The target was a DUF306 domain-containing protein from Weeksellaceae.

Target sequence: MKNLFLSIAAAAVLASCGTMSSASASKVGKAQPSLANTKWTLADNVKGKVPTLNIEGEKINGNGGCNNYFGTATISPSTGDFSAGQLGSTKMMCNNMSVEQNFMDMVGKANKYVISGTTLELYKDNLLLLKFNKAE

Starting minibinder sequence: SEYEIELYPGKKYEKDGVIYNIYYYSVNGEPPEGSYEVPENLDMSEEEIEEWMKRQILEDLREQEQ

Here is the predicted structure of the unmutated complex.
Amino acid sequence: MKNLFLSIAAAAVLASCGTMSSASASKVGKAQPSLANTKWTLADNVKGKVPTLNIEGEKINGNGGCNNYFGTATISPSTGDFSAGQLGSTKMMCNNMSVEQNFMDMVGKANKYVISGTTLELYKDNLLLLKFNKAE
Amino acid sequence: SEYEIELYPGKKYEKDGVIYNIYYYSVNGEPPEGSYEVPENLDMSEEEIEEWMKRQILEDLREQEQ
């Protein structure tokens, strides 16, 4: 009889839970590449149309999953600031309204951004809100 | 295809202390197809807002052609 199972259960189980939070959070508040004239598509799988974010100077626009939106954002690469102002939008009703409500809420809460290669992340302080892949 | 987009002002309303202007739009003279809800405190001129609305409507219509 050899009962040395202990080593397995204790070690492996819990360490893996923390890996996602280290993606880019350490870069929050640091200088970032420019967002000017870039286009982004939400990285998450969602029902229906995938939300987008497009940047033209300080003007932003896109689709939130159902409705088009547009407005301005204060963006400062030197501090990684991203803060959307008030936004205009279409007023359609679609099957995926929960996707749009969450997306637009997160865009409105964001105050920081991080770019890593072809990915963009929007944060509220150190909390990841949205992750995008670069469109073309 | 070429599209003619017309914007029509609608009523205002207030939500959470923000006043919104409603704009209806029509395409190629058809009955109004939709609307935009635009906050009055949007940091854009009226001309910029109209240009953005028409541009976004046009892009959406071209996407539907595919």
């Amino acid at each position: 009889m050899k009962n040395l199972f202990l080593s397995i259960a204790a070690a492996a189980v819990l360490a893996s839970c923390g890996t996602m939070s280290s993606a880019s959070a350490s870069k929050v508040g640091k200088a970032q590449p420019s967002l000017a004239n870039t286009k982004w598509t939400l990285a998450d799988n969602v029902k229906g149309k995938v939300p987008t974010l497009n940047i033209e100077g300080e003007k932003i626009n896109g689709n939130g999953g159902c409705n088009n939106y547009f407005g301005t954002a204060t963006i400062s690469p030197s501090t990684g600031d991203f803060s959307a102002g008030q936004l205009g939008s279409t007023k359609m009703m679609c099957n995926n309204m929960s996707v749009e409500q969450n997306f637009m809420d997160m865009v409105g809460k964001a105050n920081k951004y991080v770019i890593s290669g072809t990915t963009l992340e929007l944060y509220k302080d150190n909390l990841l809100l949205l992750k995008f892949n670069k469109a073309e | 295809s070429e599209y003619e987009i017309e914007l029509y002002p609608g009523k205002k309303y207030e939500k959470d202390g923000v006043i919104y202007n409603i704009y209806y739009y029509s395409v190629n003279g058809e009955p109004p197809e939709g609307s935009y809800e635009v906050p009055e405190n949007l940091d854009m001129s009226e001309e910029e807002i109209e240009e953005w609305m028409k541009r976004q409507i046009l892009e959406d219509l071209r996407e539907q052609e595919q």

All structures and binding outcomes here were computed, and none was measured in an experiment.

Trial 1 made Q56->D in the binder's helix, and computed binding went up sharply. The starting design could not be placed reliably on the target, whereas D56 lay against target N68 and hydrogen-bonded to it. That polar contact may have helped settle the helix. This design became the baseline.

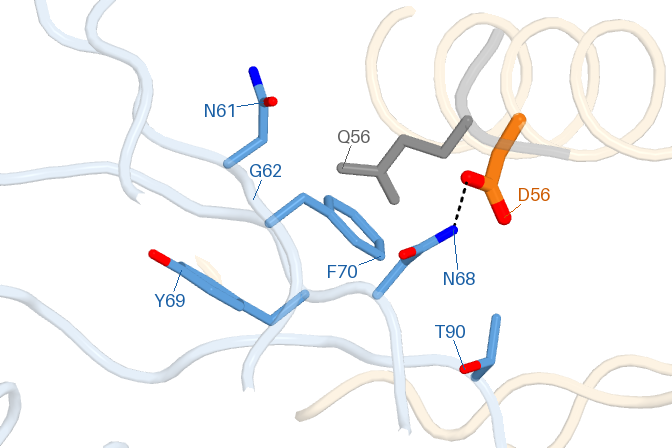
Q56->D near target N68, Y69 and F70, with the old side chain gray, the new one orange and target residues blue. Only one of the repeated predictions is pictured each time, with dashes for its possible hydrogen bonds; the text goes by what most predictions agree on, which may be fewer bonds.

Trial 2 paired S35->L in strand 3 with N41->D in a loop, and computed binding went down. S35 had shared a backbone hydrogen bond with target K91, which L35 merely leaned against, while D41 kept little of N41's contact with target Q86. Binder E37 gained a salt bridge to K91, but binder I22 lost touch with that lysine. Weaker strand pairing may have contributed, and neither mutation was kept.

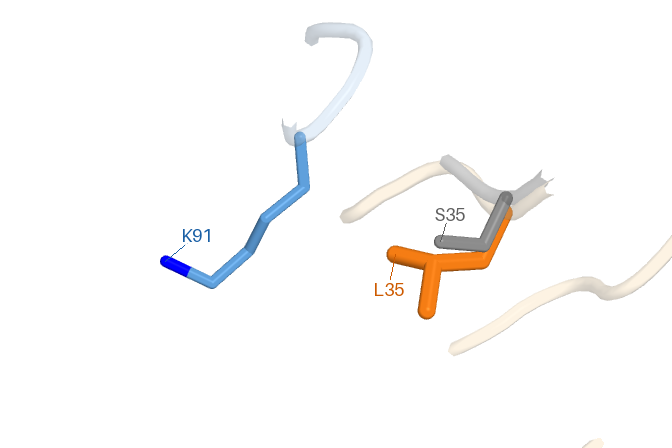
S35->L beside target K91.

Trial 3 combined Y13->D in strand 1 with E37->Y in strand 3; computed binding fell steeply. Y37 preserved the backbone bond to target S89, but D13 lost the tyrosine's faint contact with target K91. That lysine also lost binder I22 and S35 as partners and ended up near binder K15, a potentially repulsive pairing. The baseline stayed.

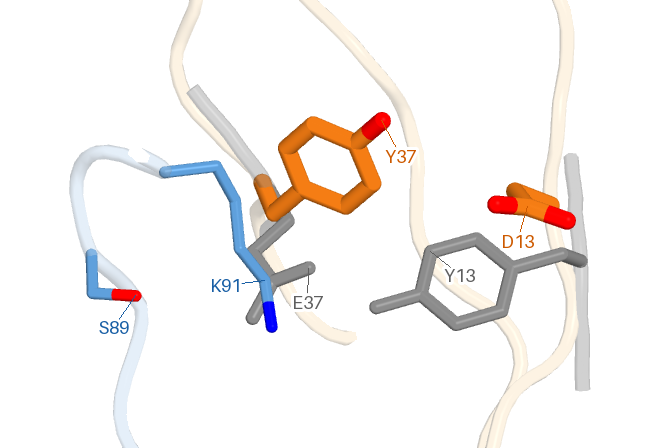
Y13->D and E37->Y with target S89 and K91.

Trial 4 tested S35->I alone, which lowered computed binding. I35 kept the backbone bond to target K91 and also pressed against it. As in trial 2, K91 gained a salt bridge with binder E37 and lost binder I22. Extra bulk at 35 seemed to rearrange the lysine's surroundings unfavorably, and serine was retained.

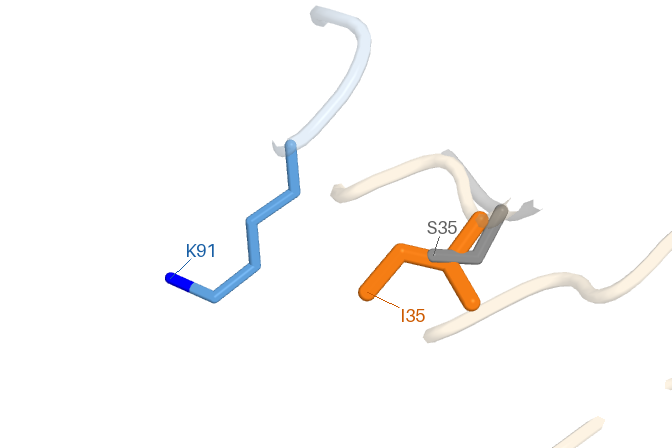
S35->I beside target K91.

Trial 5 introduced Y36->F in strand 3 and L42->M in the following loop, and computed binding went up. F36 rested on target S89 and T90 as tyrosine had. L42 had reached only target F70, while the longer, flexible methionine also reached L87 and G88; binder N41 let go of target Q86. This trial could not separate the two mutations, and both entered the baseline.

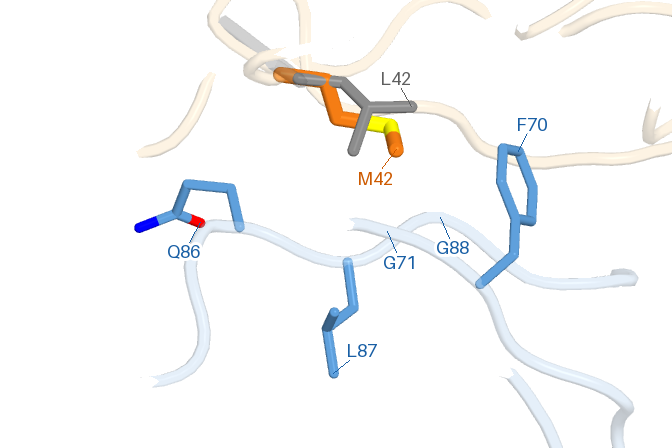
L42->M among target F70, L87 and G88.

Trial 6 made F36->D and, in the helix, E48->I. Computed binding dropped sharply, and no reliable complex was predicted. The mutations removed both the ring lying over target S89 and T90 and the acid that formed a salt bridge with target K59. Either loss could have been responsible, and both mutations were discarded.

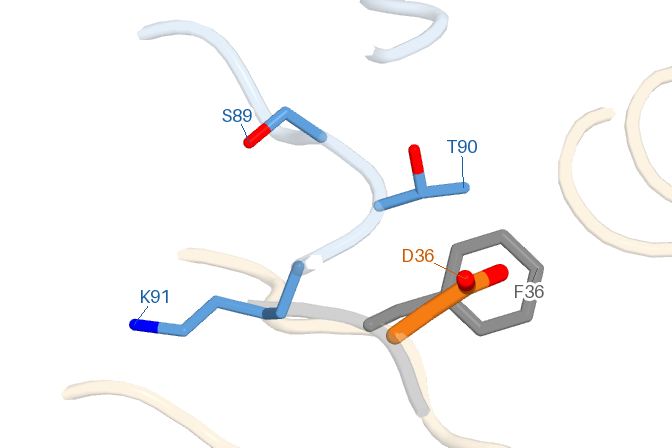
F36->D near target S89, T90 and K91.

Trial 7 put E37->Q and P39->F into strand 3, and computed binding declined. Q37 held the backbone bond to target S89 and the contact with K91, and F39 met target Q86 and L87 as proline had. Nearby binder residues even gained contacts, so the contacts did not explain the decline. The pair was not kept.

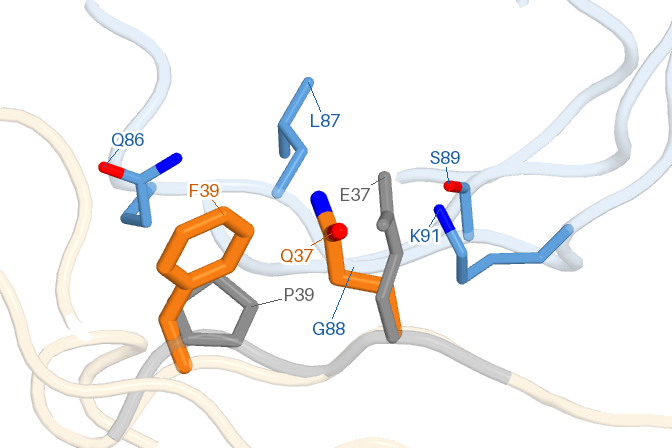
E37->Q and P39->F along target Q86, L87, S89 and K91.

In trial 8, P39->L alone sent computed binding far down. Proline had sat against target Q86 and L87, and with leucine the binder's placement became uncertain. Proline's rigid ring may have shaped the backbone where strand 3 approached the loop. P39 stayed.

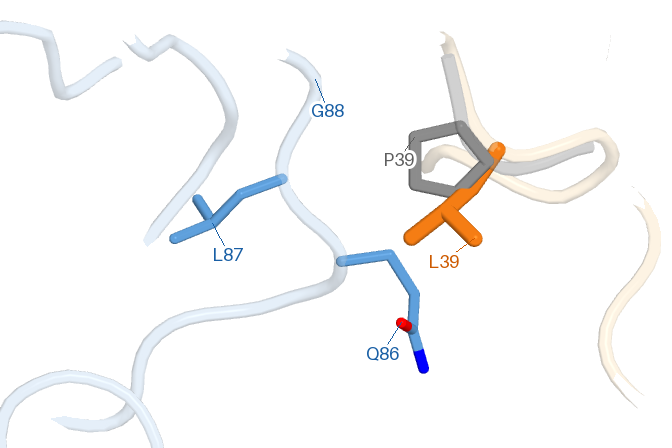
P39->L near target Q86, L87 and G88.

Trial 9 combined I22->E in strand 2 with D56->F in the helix, and computed binding rose. E22 kept the contact with target K91 and added a salt bridge to it. F56 traded the hydrogen bond to target N68 for broader packing across N68, Y69 and F70, and binder M53 also reached F70. Charge pairing and greater burial were both plausible contributors, and both mutations joined the baseline.

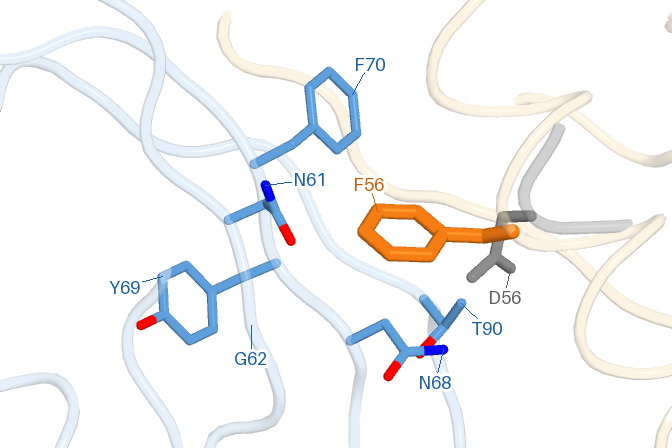
D56->F near target N68, Y69 and F70.

Trial 10 made W52->F in the helix, leaving computed binding about level. Phenylalanine covered target N61 and F70 as tryptophan had, and also touched K59. A smaller aromatic ring appeared sufficient but offered no advantage, so the baseline kept W52.

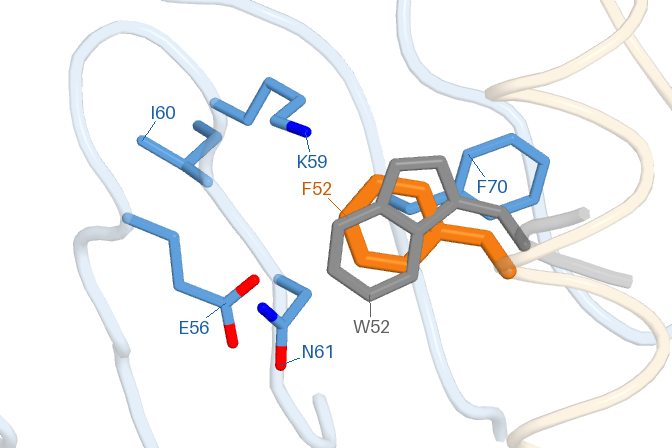
W52->F beside target K59, N61 and F70.

Trial 11 tried S35->W with W52->M, and computed binding went down. M52 still met target N61 and F70. W35 kept its backbone bond and lay against target K91, whose salt bridge switched from binder E22 to E37 while the like charge of binder K15 came close. This resembled the earlier bulky replacements at 35, though losing the ring at 52 may also have mattered. Neither was adopted.

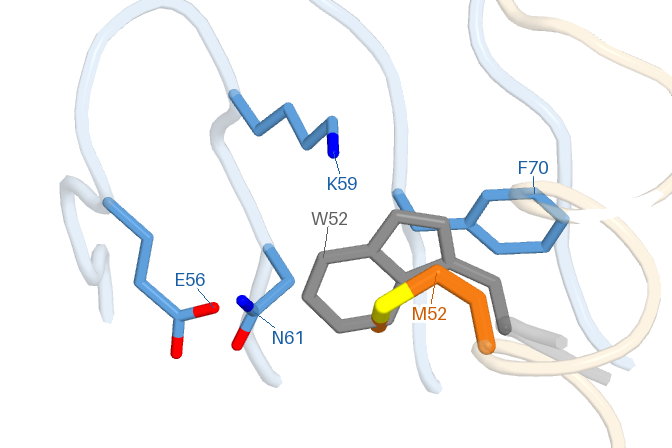
W52->M beside target N61 and F70.

Trial 12 restored the original tyrosine with F36->Y, and computed binding fell sharply. Y36 retained target S89 and T90 and added F70, while binder M42 lost target L87 and the helix gained contacts with target N61 and N68. Since only a hydroxyl had been added, that polar group probably fitted poorly here. The baseline kept F36, which now had support independent of M42.

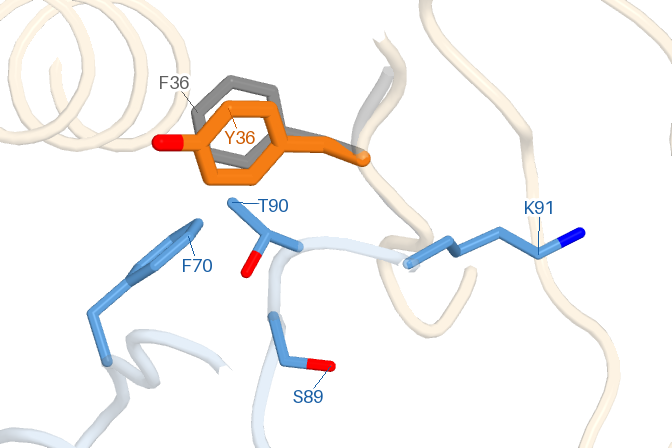
F36->Y among target F70, S89 and T90.

Trial 13 paired E22->K with F36->W and brought a large drop in computed binding. K22 lost the salt bridge and all steady contact with target K91, as expected for like charges. W36 spread onto target N68, F70 and G88, but binder S35 lost its backbone bond to K91 and binder F56 left F70. Repulsion, crowding or both could have explained the result. The baseline was unchanged.

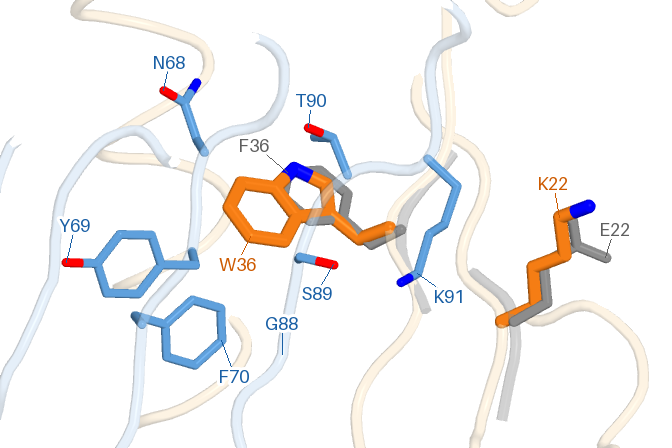
E22->K and F36->W with target N68, F70, S89, T90 and K91.

Trial 14 made M44->Q in the loop and W52->Q in the helix; computed binding decreased. M44 had touched target K59, F70 and G71, whereas Q44 met G71 and T72. Q52 kept target F70 but lost N61, and binder M42 lost target L87. Polar amides probably covered the area around F70 less well, and both were dropped.

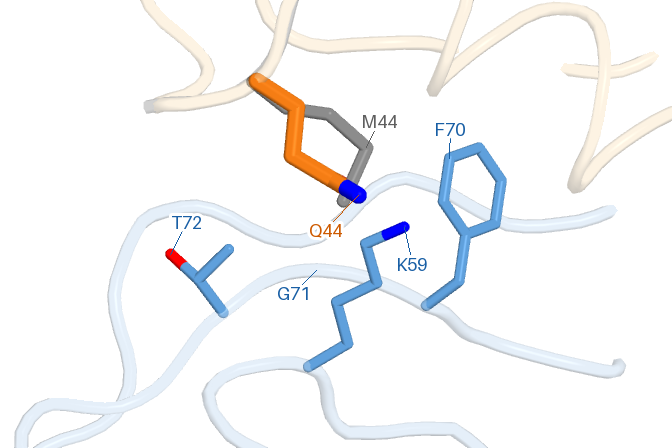
M44->Q near target K59, F70, G71 and T72.

In trial 15, Y13->F and the helix mutation I49->L lowered computed binding. F13 still only grazed target K91, and L49 lay against target F70 like isoleucine. The contacts offered no clear reason, and neither mutation was carried forward.

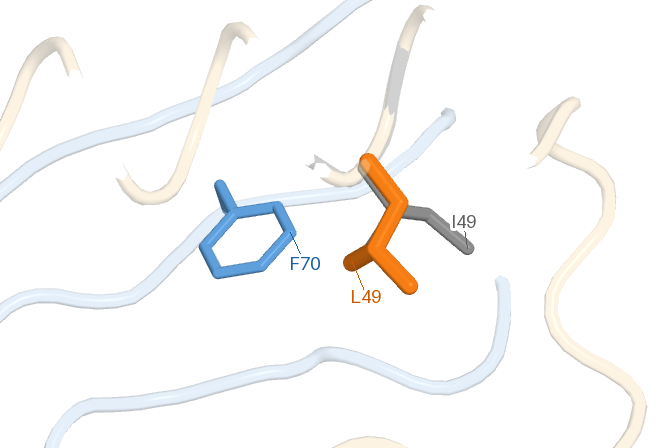
I49->L beside target F70.

Trial 16 combined D43->R in the loop with F56->L, and computed binding was essentially unchanged. D43 had only brushed target T72, while R43 hydrogen-bonded to target T74. L56 held target F70 but gave up N68 and Y69. Gains elsewhere, including a hydrogen bond from binder Y13 to target K91, may have offset the smaller side chain. The baseline stood.

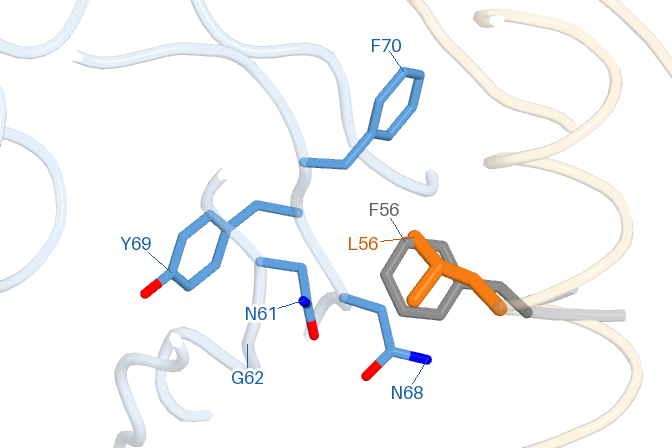
F56->L near target N68, Y69 and F70.

Trial 17 tested F56->E, and computed binding went down steeply. The binder's new glutamate hydrogen-bonded to target N68, much as aspartate once had, but lost Y69 and F70. Although aspartate had improved on the starting glutamine, aromatic packing here appeared to be worth more than that polar bond. F56 was retained.

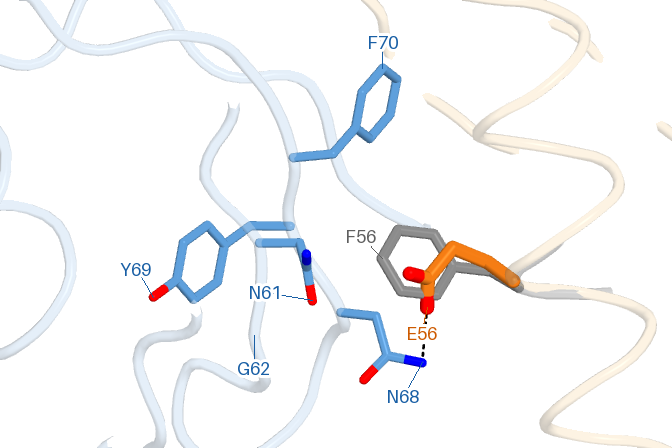
F56->E near target N68, Y69 and F70.

Trial 18 made E37->Y on its own, and computed binding fell. Y37 kept the backbone bond to target S89 and the contact with K91, even adding a hydrogen bond to the lysine. Removing negative charge near K91 may have cost more than that bond returned, and E37 stayed.

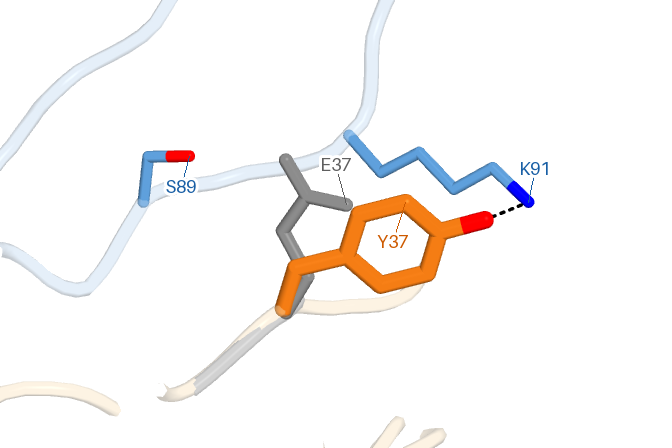
E37->Y beside target S89 and K91.

The best design overall came from trial 9 and carried I22->E, Y36->F, L42->M and Q56->F relative to the start. Its computed binding was far higher, and its interface was confidently predicted.

Final sequence: SEYEIELYPGKKYEKDGVIYNEYYYSVNGEPPEGSFEVPENMDMSEEEIEEWMKRFILEDLREQEQ

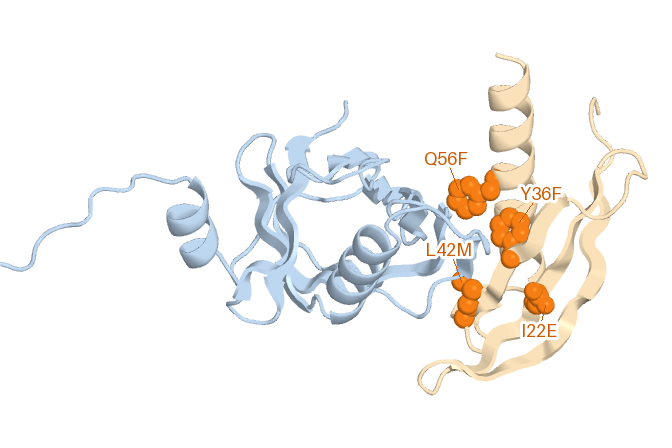
The final complex, with the target pale blue, the binder pale orange and side chains that differ from the start as orange spheres.

The predictions favored a binder strand paired with the target's through backbone hydrogen bonds, from binder S35 to target K91 and from binder E37 to target S89. That binder strand did best with a small serine at 35, phenylalanine at 36, glutamate at 37 and proline at 39. The models also favored nonpolar cover for target F70, supplied by binder M42, M44, I49, W52, M53 and F56, with phenylalanine about as good at 52. Around these, binder E22, E48 and R55 formed salt bridges with target K91, K59 and E56 respectively, though none was tested alone.

The predictions disfavored bulk at binder position 35, tyrosine at 36 or 37, leucine at 39 and glutamate at 56. Evidence from paired mutations also pointed against aspartate or tryptophan at 36, lysine at 22 and glutamines at 44 and 52.